Researcher: The surface this nanobody covers is a patch of helices and a short connecting loop on a Methylobacterium transcriptional regulator.

The target sequence is MGKASTHPVISKAIRYFGSQALMAKAIGSSQSAISRMLLLEIAVTAEVAVAIDRASSGAVPRWEIRPDLWDQPIRASAKYEVEAHA

The starting binder is QVQLVESGGGLVQAGGSLRLSCAASERTSSLRLTGWFRQAPGKEREFVAAILRILDITDYADSVKGRFTISRDNNKNTISLQMNSLKPEDTAVYYCAAIKNNEIGDSVEDFPHWGQGTQVTVSS

This is the structural model for those sequences.
């Protein structure tokens, strides 16, 4: 009776954008493709991982989505460093 | 804490138009996602429309597509809902809701900030 697994990083992205429909528009994909990625039915391509990273301003970074393709940044994972406290 | 105040509700005949406005206590540039929900008597609150701060990307419930338009005005610090071709089924209390840039909820469409609502009544 188990529930099918879902992609935890894609789930985080969907929550960031608010819905699958909003995410689809933000990254230039379709709601169907996002649903399939979430349900582990299709892989997240390198192009899509980059689009998610860029559209989320790094809140959902490509190295979390495809760790086989990108290494986590060594310097405190700090792509999104806050240079000034305003 | 973000305070949201809706205005512009009222009584209108079917086929008419109304424009709802939501004033935010913080700059709209600090709100990652804003939206409108509605609740008719005896029904669950339902999604109406949302706008992402990024590129003003919008989404709508199927029941309102082509009739309603959500927009954001950074100068007035407001989020608006233009409602055209109104139907009696659109009768509800309409709520503005928002998510700040630094908030991610536990579930999809989990909005931590809500207004008090404004009544829209569409007569036939």
């Amino acid at each position: 009776m188990g529930k099918a697994s879902t992609h935890p990083v894609i789930s985080k992205a969907i929550r960031y954008f608010g819905s699958q429909a909003l995410m689809a528009k933000a990254i230039g994909s379709s709601q169907s493709a996002i649903s399939r990625m979430l349900l582990l039915e299709i892989a997240v391509t390198a192009e899509v991982a980059v689009a998610i990273d860029r559209a989320s301003s790094g809140a959902v970074p490509r190295w979390e989505i495809r760790p086989d393709l990108w290494d986590q940044p060594i310097r405190a994972s700090a792509k999104y460093e806050v240079e000034a406290h305003a | 804490q973000v305070q949201l105040v809706e205005s512009g509700g009222g009584l209108v005949q079917a086929g008419g138009s109304l424009r709802l406005s939501c004033a935010a206590s913080e700059r709209t540039s600090s709100l990652r996602l804003t939206g409108w929900f509605r609740q008719a008597p005896g029904k669950e609150r339902e999604f109406v429309a949302a706008i992402l701060r990024i590129l003003d990307i919008t989404d709508y419930a199927d029941s309102v597509k082509g009739r309603f338009t959500i927009s954001r005005d950074n100068n007035k610090n407001t989020i608006s809902l233009q409602m055209n071709s109104l139907k009696p089924e659109d009768t509800a209390v309409y709520y503005c809701a928002a998510i700040k840039n630094n908030e991610i909820g536990d579930s999809v469409e989990d909005f931590p900030h809500w207004g008090q609502g404004t009544q829209v009544t569409v007569s036939s």

Modeller: Nothing here is measured in a lab; structures and outcomes alike are computed. Numbering runs sequentially along each chain, without an antibody scheme.

Researcher: Binder Arg32, in CDR1, lies against target Tyr16 and hydrogen-bonds to its backbone. Binder Ile57 rests on target Lys25 and Ala26, and binder Glu109 shares a backbone hydrogen bond with target Gly18. How do R32I, I57M and E109Y together look for binding?

Modeller: Poor; predicted binding deteriorates sharply. The variant has no reliable placement on the target, and the blame can't be divided among three mutations. The starting binder remains the working design.

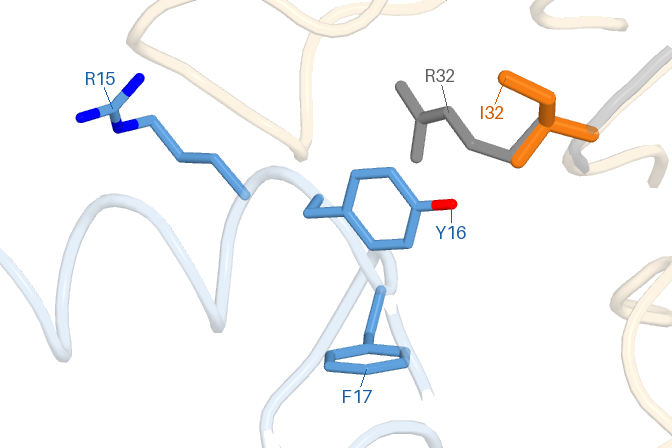
R32I overlaid on the earlier pose by target Arg15, Tyr16 and Phe17, with the old side chain gray, the new one orange and target residues blue. Each close-up shows one of several predicted models, with close polar atoms joined by dashes; the description keeps to bonds found in a majority of the models.

Researcher: Is R32W alone, replacing the arginine on target Tyr16, expected to enhance or reduce affinity?

Modeller: It's expected to reduce it greatly, and no dependable pose emerges. Tryptophan can stack on tyrosine, but its rigid rings may be unable to reproduce arginine's reach to the backbone.

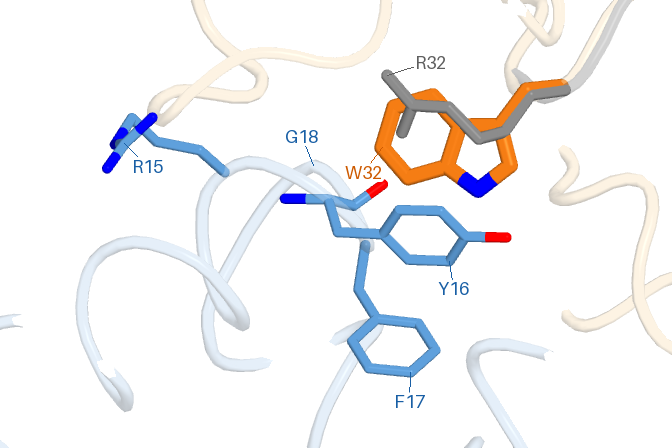
R32W overlaid on the earlier pose, with target Arg15, Tyr16, Phe17 and Gly18.

Researcher: Is binding impaired by R32F, a smaller ring at that same Tyr16 contact?

Modeller: Yes, severely in the prediction, with the pose again uncertain. Phenylalanine's side chain donates no hydrogen bond, so an aromatic surface alone seems insufficient.

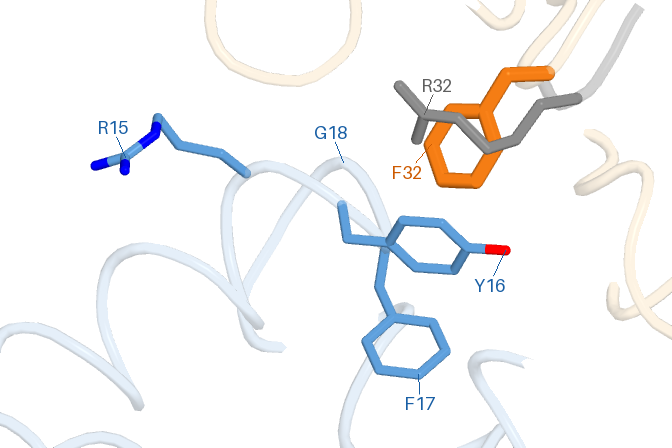
R32F beside target Arg15, Tyr16, Phe17 and Gly18.

Researcher: Would R32M, which keeps a flexible chain where arginine meets target Tyr16, help or hurt the interaction?

Modeller: It's predicted to hurt badly, leaving no trustworthy contacts to read. Flexibility apparently can't replace arginine's charged, hydrogen-bonding tip. The working design keeps Arg32.

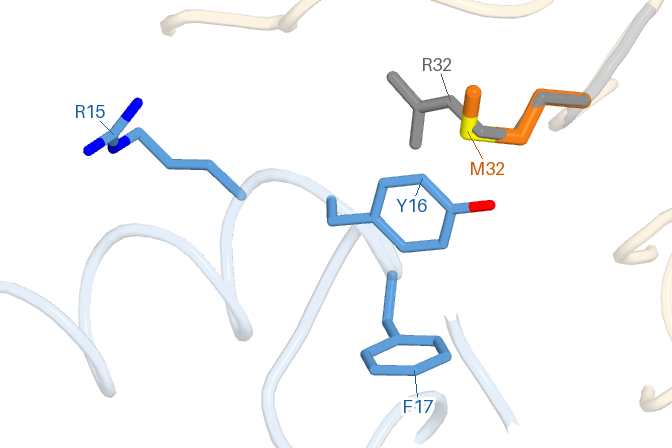
R32M overlaid on the earlier pose, with target Arg15, Tyr16 and Phe17.

Researcher: Binder Ile57, in CDR2, leans on target Lys25 and Ala26. Is I57A likely to make the binder stickier?

Modeller: Yes, it's predicted to be stickier, and I57A enters the working design. Alanine touches only Lys25. Binder Asp59 trades its salt bridge with that lysine for a hydrogen bond to target Ser19, binder Val108 gains target Arg15, and binder Leu33 loses its packing on target Leu22. Removing a side chain that branches next to the backbone may let the interface settle differently.

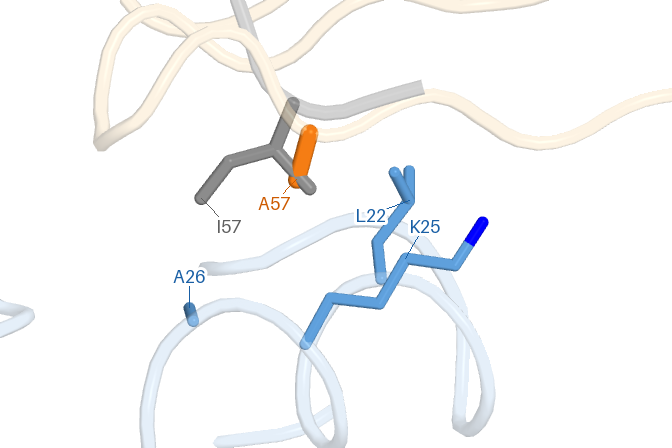
I57A beside target Leu22, Lys25 and Ala26.

Researcher: Binder Asp106, in CDR3, only grazes target Arg15. Rate D106Q as positive, negative or null for affinity.

Modeller: Null in the prediction, so it isn't kept. Glutamine grazes Arg15 too. Binder Ile104 exchanges target Tyr16 for target Ala59, and binder Ser107 replaces Val108 against Arg15. The negative charge seems to contribute little.

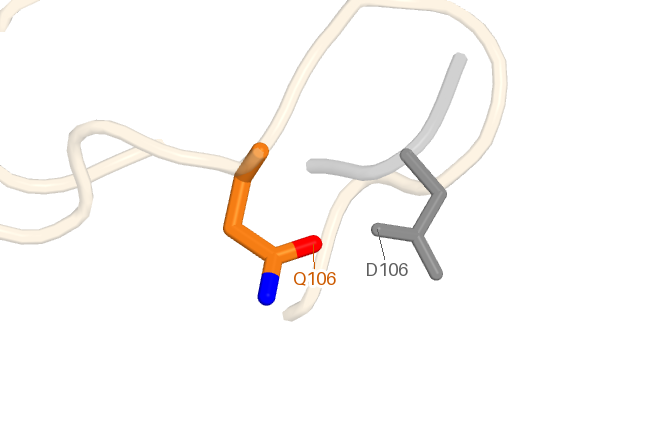
D106Q with the old binder overlaid on the new pose and no target residue near enough to draw.

Researcher: Binder Asn102 has no lasting contact with the target. How does N102D look for binding?

Modeller: Unremarkable, with predicted binding about the same. Aspartate finds no stable partner either, which probably explains why its charge adds nothing. Asn102 stays.

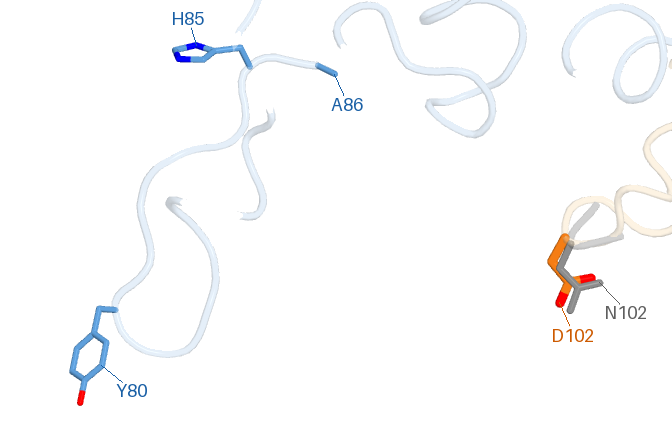
N102D with target Tyr80, His85 and Ala86.

Researcher: Binder Gly105 hydrogen-bonds through its backbone to target Arg15. Is G105P expected to be affinity-enhancing or affinity-reducing?

Modeller: Expected to be enhancing, and it joins the working design. The hydrogen bond survives, and binder Ile54 now rests on target Phe17. Proline retains a carbonyl that can accept a hydrogen bond while restricting the backbone, so it may hold CDR3 in a suitable shape.

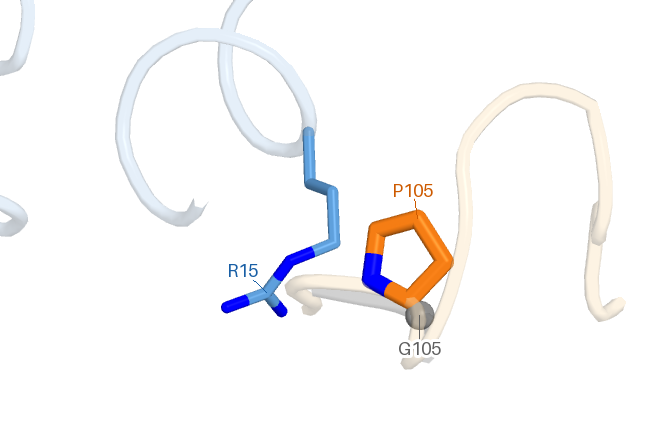
G105P beside target Arg15.

Researcher: Binder Leu33 now just brushes target Phe17, Gly18 and Leu22. Is binding impaired by L33Y?

Modeller: Yes, modelled binding is heavily impaired. Tyrosine sits more fully against Gly18 and Leu22, but binder Ile54 loses Phe17. The ring may fit this space less well than leucine, gaining contact at a neighbour's expense.

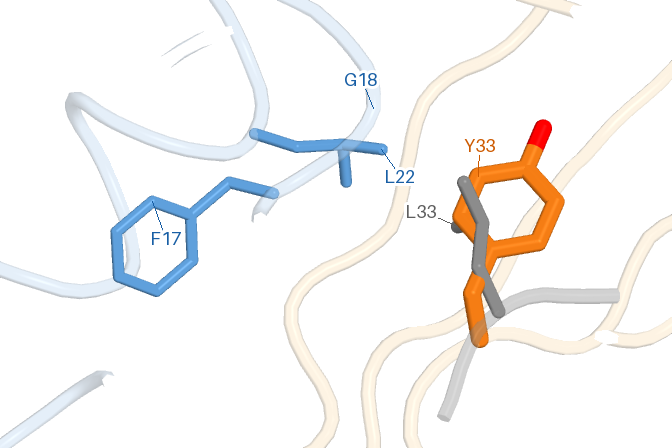
L33Y beside target Phe17, Gly18 and Leu22.

Researcher: Would L33M, replacing that same lightly touching leucine, help or hurt?

Modeller: It's predicted to hurt a great deal, and the binder has no convincing placement. Methionine is also hydrophobic and similar in size, so leucine's compact, forked shape probably matters. Leu33 stays.

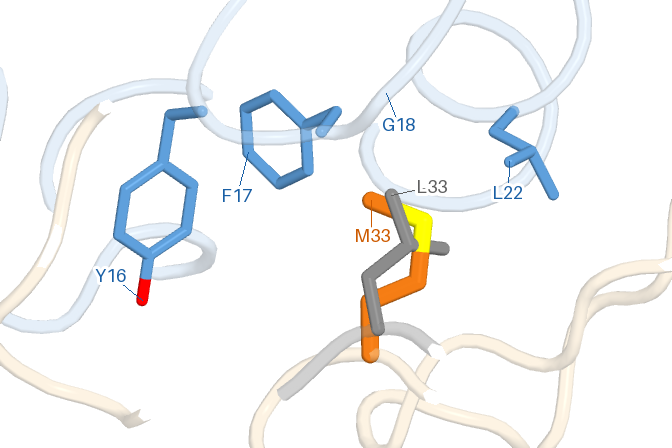
L33M beside target Tyr16, Phe17, Gly18 and Leu22.

Researcher: Binder Leu52 covers target Phe17 and Leu22, while binder Thr58 and Pro105 make backbone hydrogen bonds to target Lys25 and Arg15, respectively. Are L52W, T58V and P105I together likely to make the binder stickier?

Modeller: No, it's predicted to be far less sticky, with an unresolved pose, and none is kept. Tryptophan might crowd the hydrophobic patch, or losing proline might loosen CDR3, but the effects can't be separated.

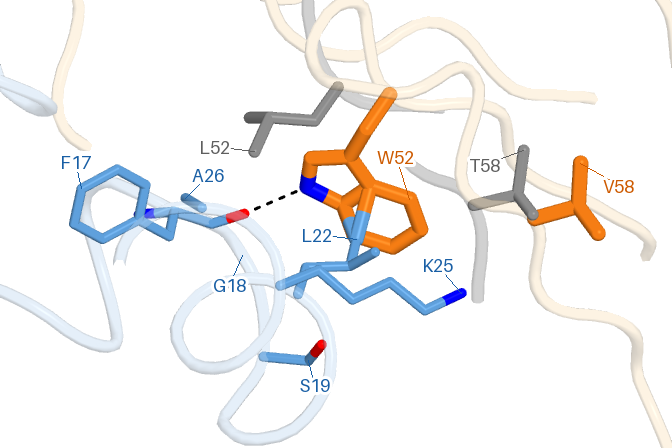
L52W and T58V with target Phe17, Gly18, Ser19, Leu22, Lys25 and Ala26.

Researcher: Binder Ser107 skims target Arg15. Rate S107I as positive, negative or null for affinity.

Modeller: Most likely null, as computed. Isoleucine also only skims Arg15, so its extra hydrophobic surface probably goes unused. The working design keeps serine.

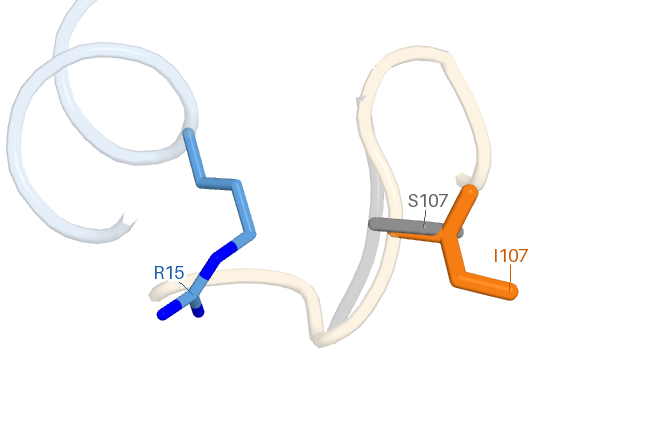
S107I beside target Arg15.

Researcher: Binder Phe111, in CDR3, makes no consistent target contact. How does F111Y look for binding?

Modeller: Promising: predicted binding improves, and the mutation is carried forward. Tyrosine makes no consistent contact either, so the contacts don't explain the gain.

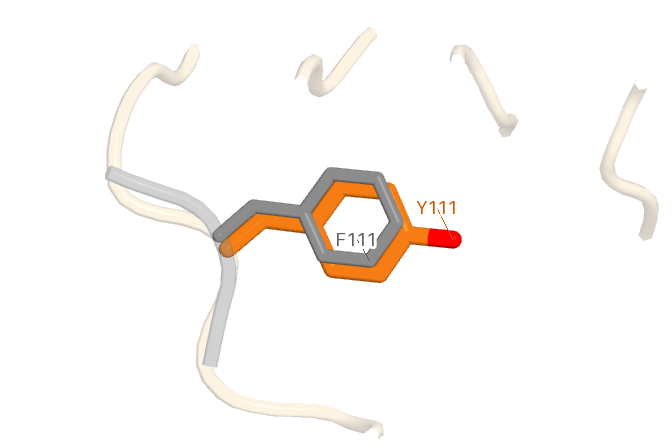
F111Y, with no target residue near enough to draw.

Researcher: Binder Ala57 sits against target Lys25. Is A57L expected to enhance or reduce affinity?

Modeller: Expected to do neither, so alanine stays. Leucine touches target Lys25 and Ala26, as the original isoleucine does. Since it matches alanine, isoleucine's drawback is more plausibly its branching near the backbone than its size.

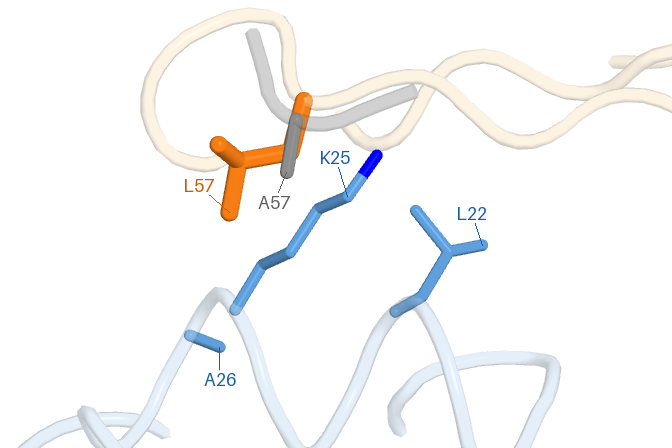
A57L beside target Leu22, Lys25 and Ala26.

Researcher: In the working design, binder Lys100, Glu109 and Pro112 all lack stable target contacts. Is binding impaired by K100R, E109Y and P112H together?

Modeller: Not at all; it's predicted to be enhanced, and all three are kept. Tyr109 lightly touches target Gly18 and Ser19, while Arg100 and His112 have no regular target partner. Binder Leu33 gains packing on target Phe17, and binder Pro105 on target Arg15, while binder Val108 loses target Ile14. CDR3 may sit differently, but no single mutation can take the credit.

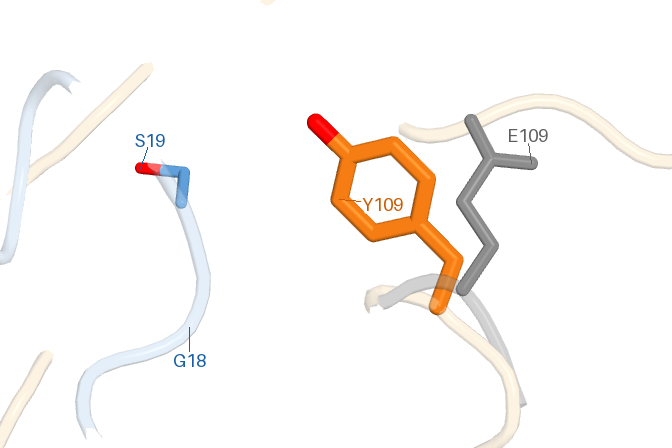
E109Y beside target Gly18 and Ser19.

Researcher: Binder Asp106 still makes glancing contact with target Arg15. Would D106A help or hurt the interaction?

Modeller: Neither, really, in the prediction, so aspartate stays. Alanine's contact is equally faint. As with glutamine, this suggests the side chain matters little here.

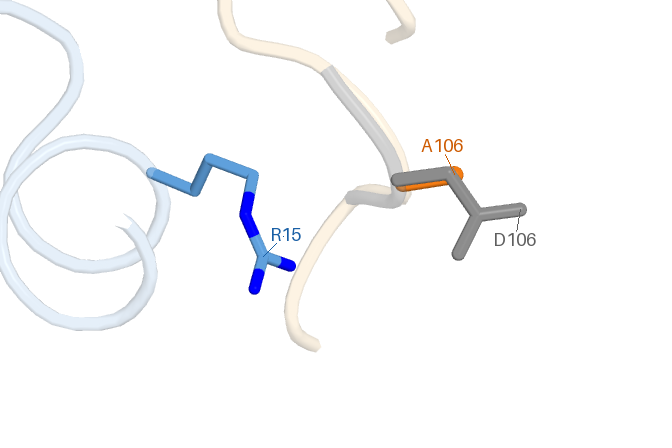
D106A beside target Arg15.

Researcher: Which design comes out best overall?

Modeller: The one carrying I57A, K100R, G105P, E109Y, F111Y and P112H. It's predicted to bind far better than the starting binder, with a confidently modelled interface.

Its sequence is QVQLVESGGGLVQAGGSLRLSCAASERTSSLRLTGWFRQAPGKEREFVAAILRILDATDYADSVKGRFTISRDNNKNTISLQMNSLKPEDTAVYYCAAIRNNEIPDSVYDYHHWGQGTQVTVSS

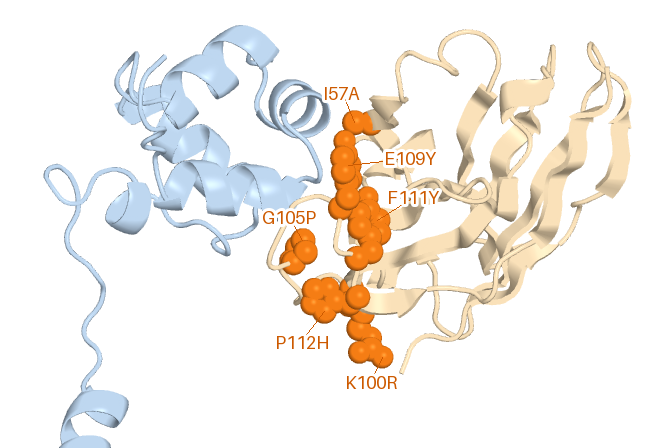
The whole final complex, with the target pale blue, the binder pale orange and side chains that differ from the start as orange spheres.

Researcher: What does this target want from a binder?

Modeller: The predictions favor arginine at binder position 32, where it both lies against target Tyr16 and bonds to its backbone. They favor aliphatic side chains around target Phe17, supplied by binder Leu33, Leu52 and Ile54, though only Leu33 is varied alone. Beside target Lys25, binder position 57 does well with alanine or leucine. Binder Thr58 adds a backbone hydrogen bond to that lysine, and binder Asp59 bonds to target Ser19 while resting on target Leu22.

In CDR3, they favor proline at 105, holding target Arg15 alongside binder Ile104 and Val108, with Ile104 also reaching target Lys12 and Tyr16. Binder Tyr111 and the combination of Arg100, Tyr109 and His112 are favored for less clear reasons, while the mutations at 102, 106 and 107 make little difference.

What they disfavor is replacing binder Arg32 with a hydrophobic residue, changing Leu33 to tyrosine or methionine, or combining L52W, T58V and P105I. On this surface, side-chain shape and well-placed hydrogen bonds appear to count for more than added bulk.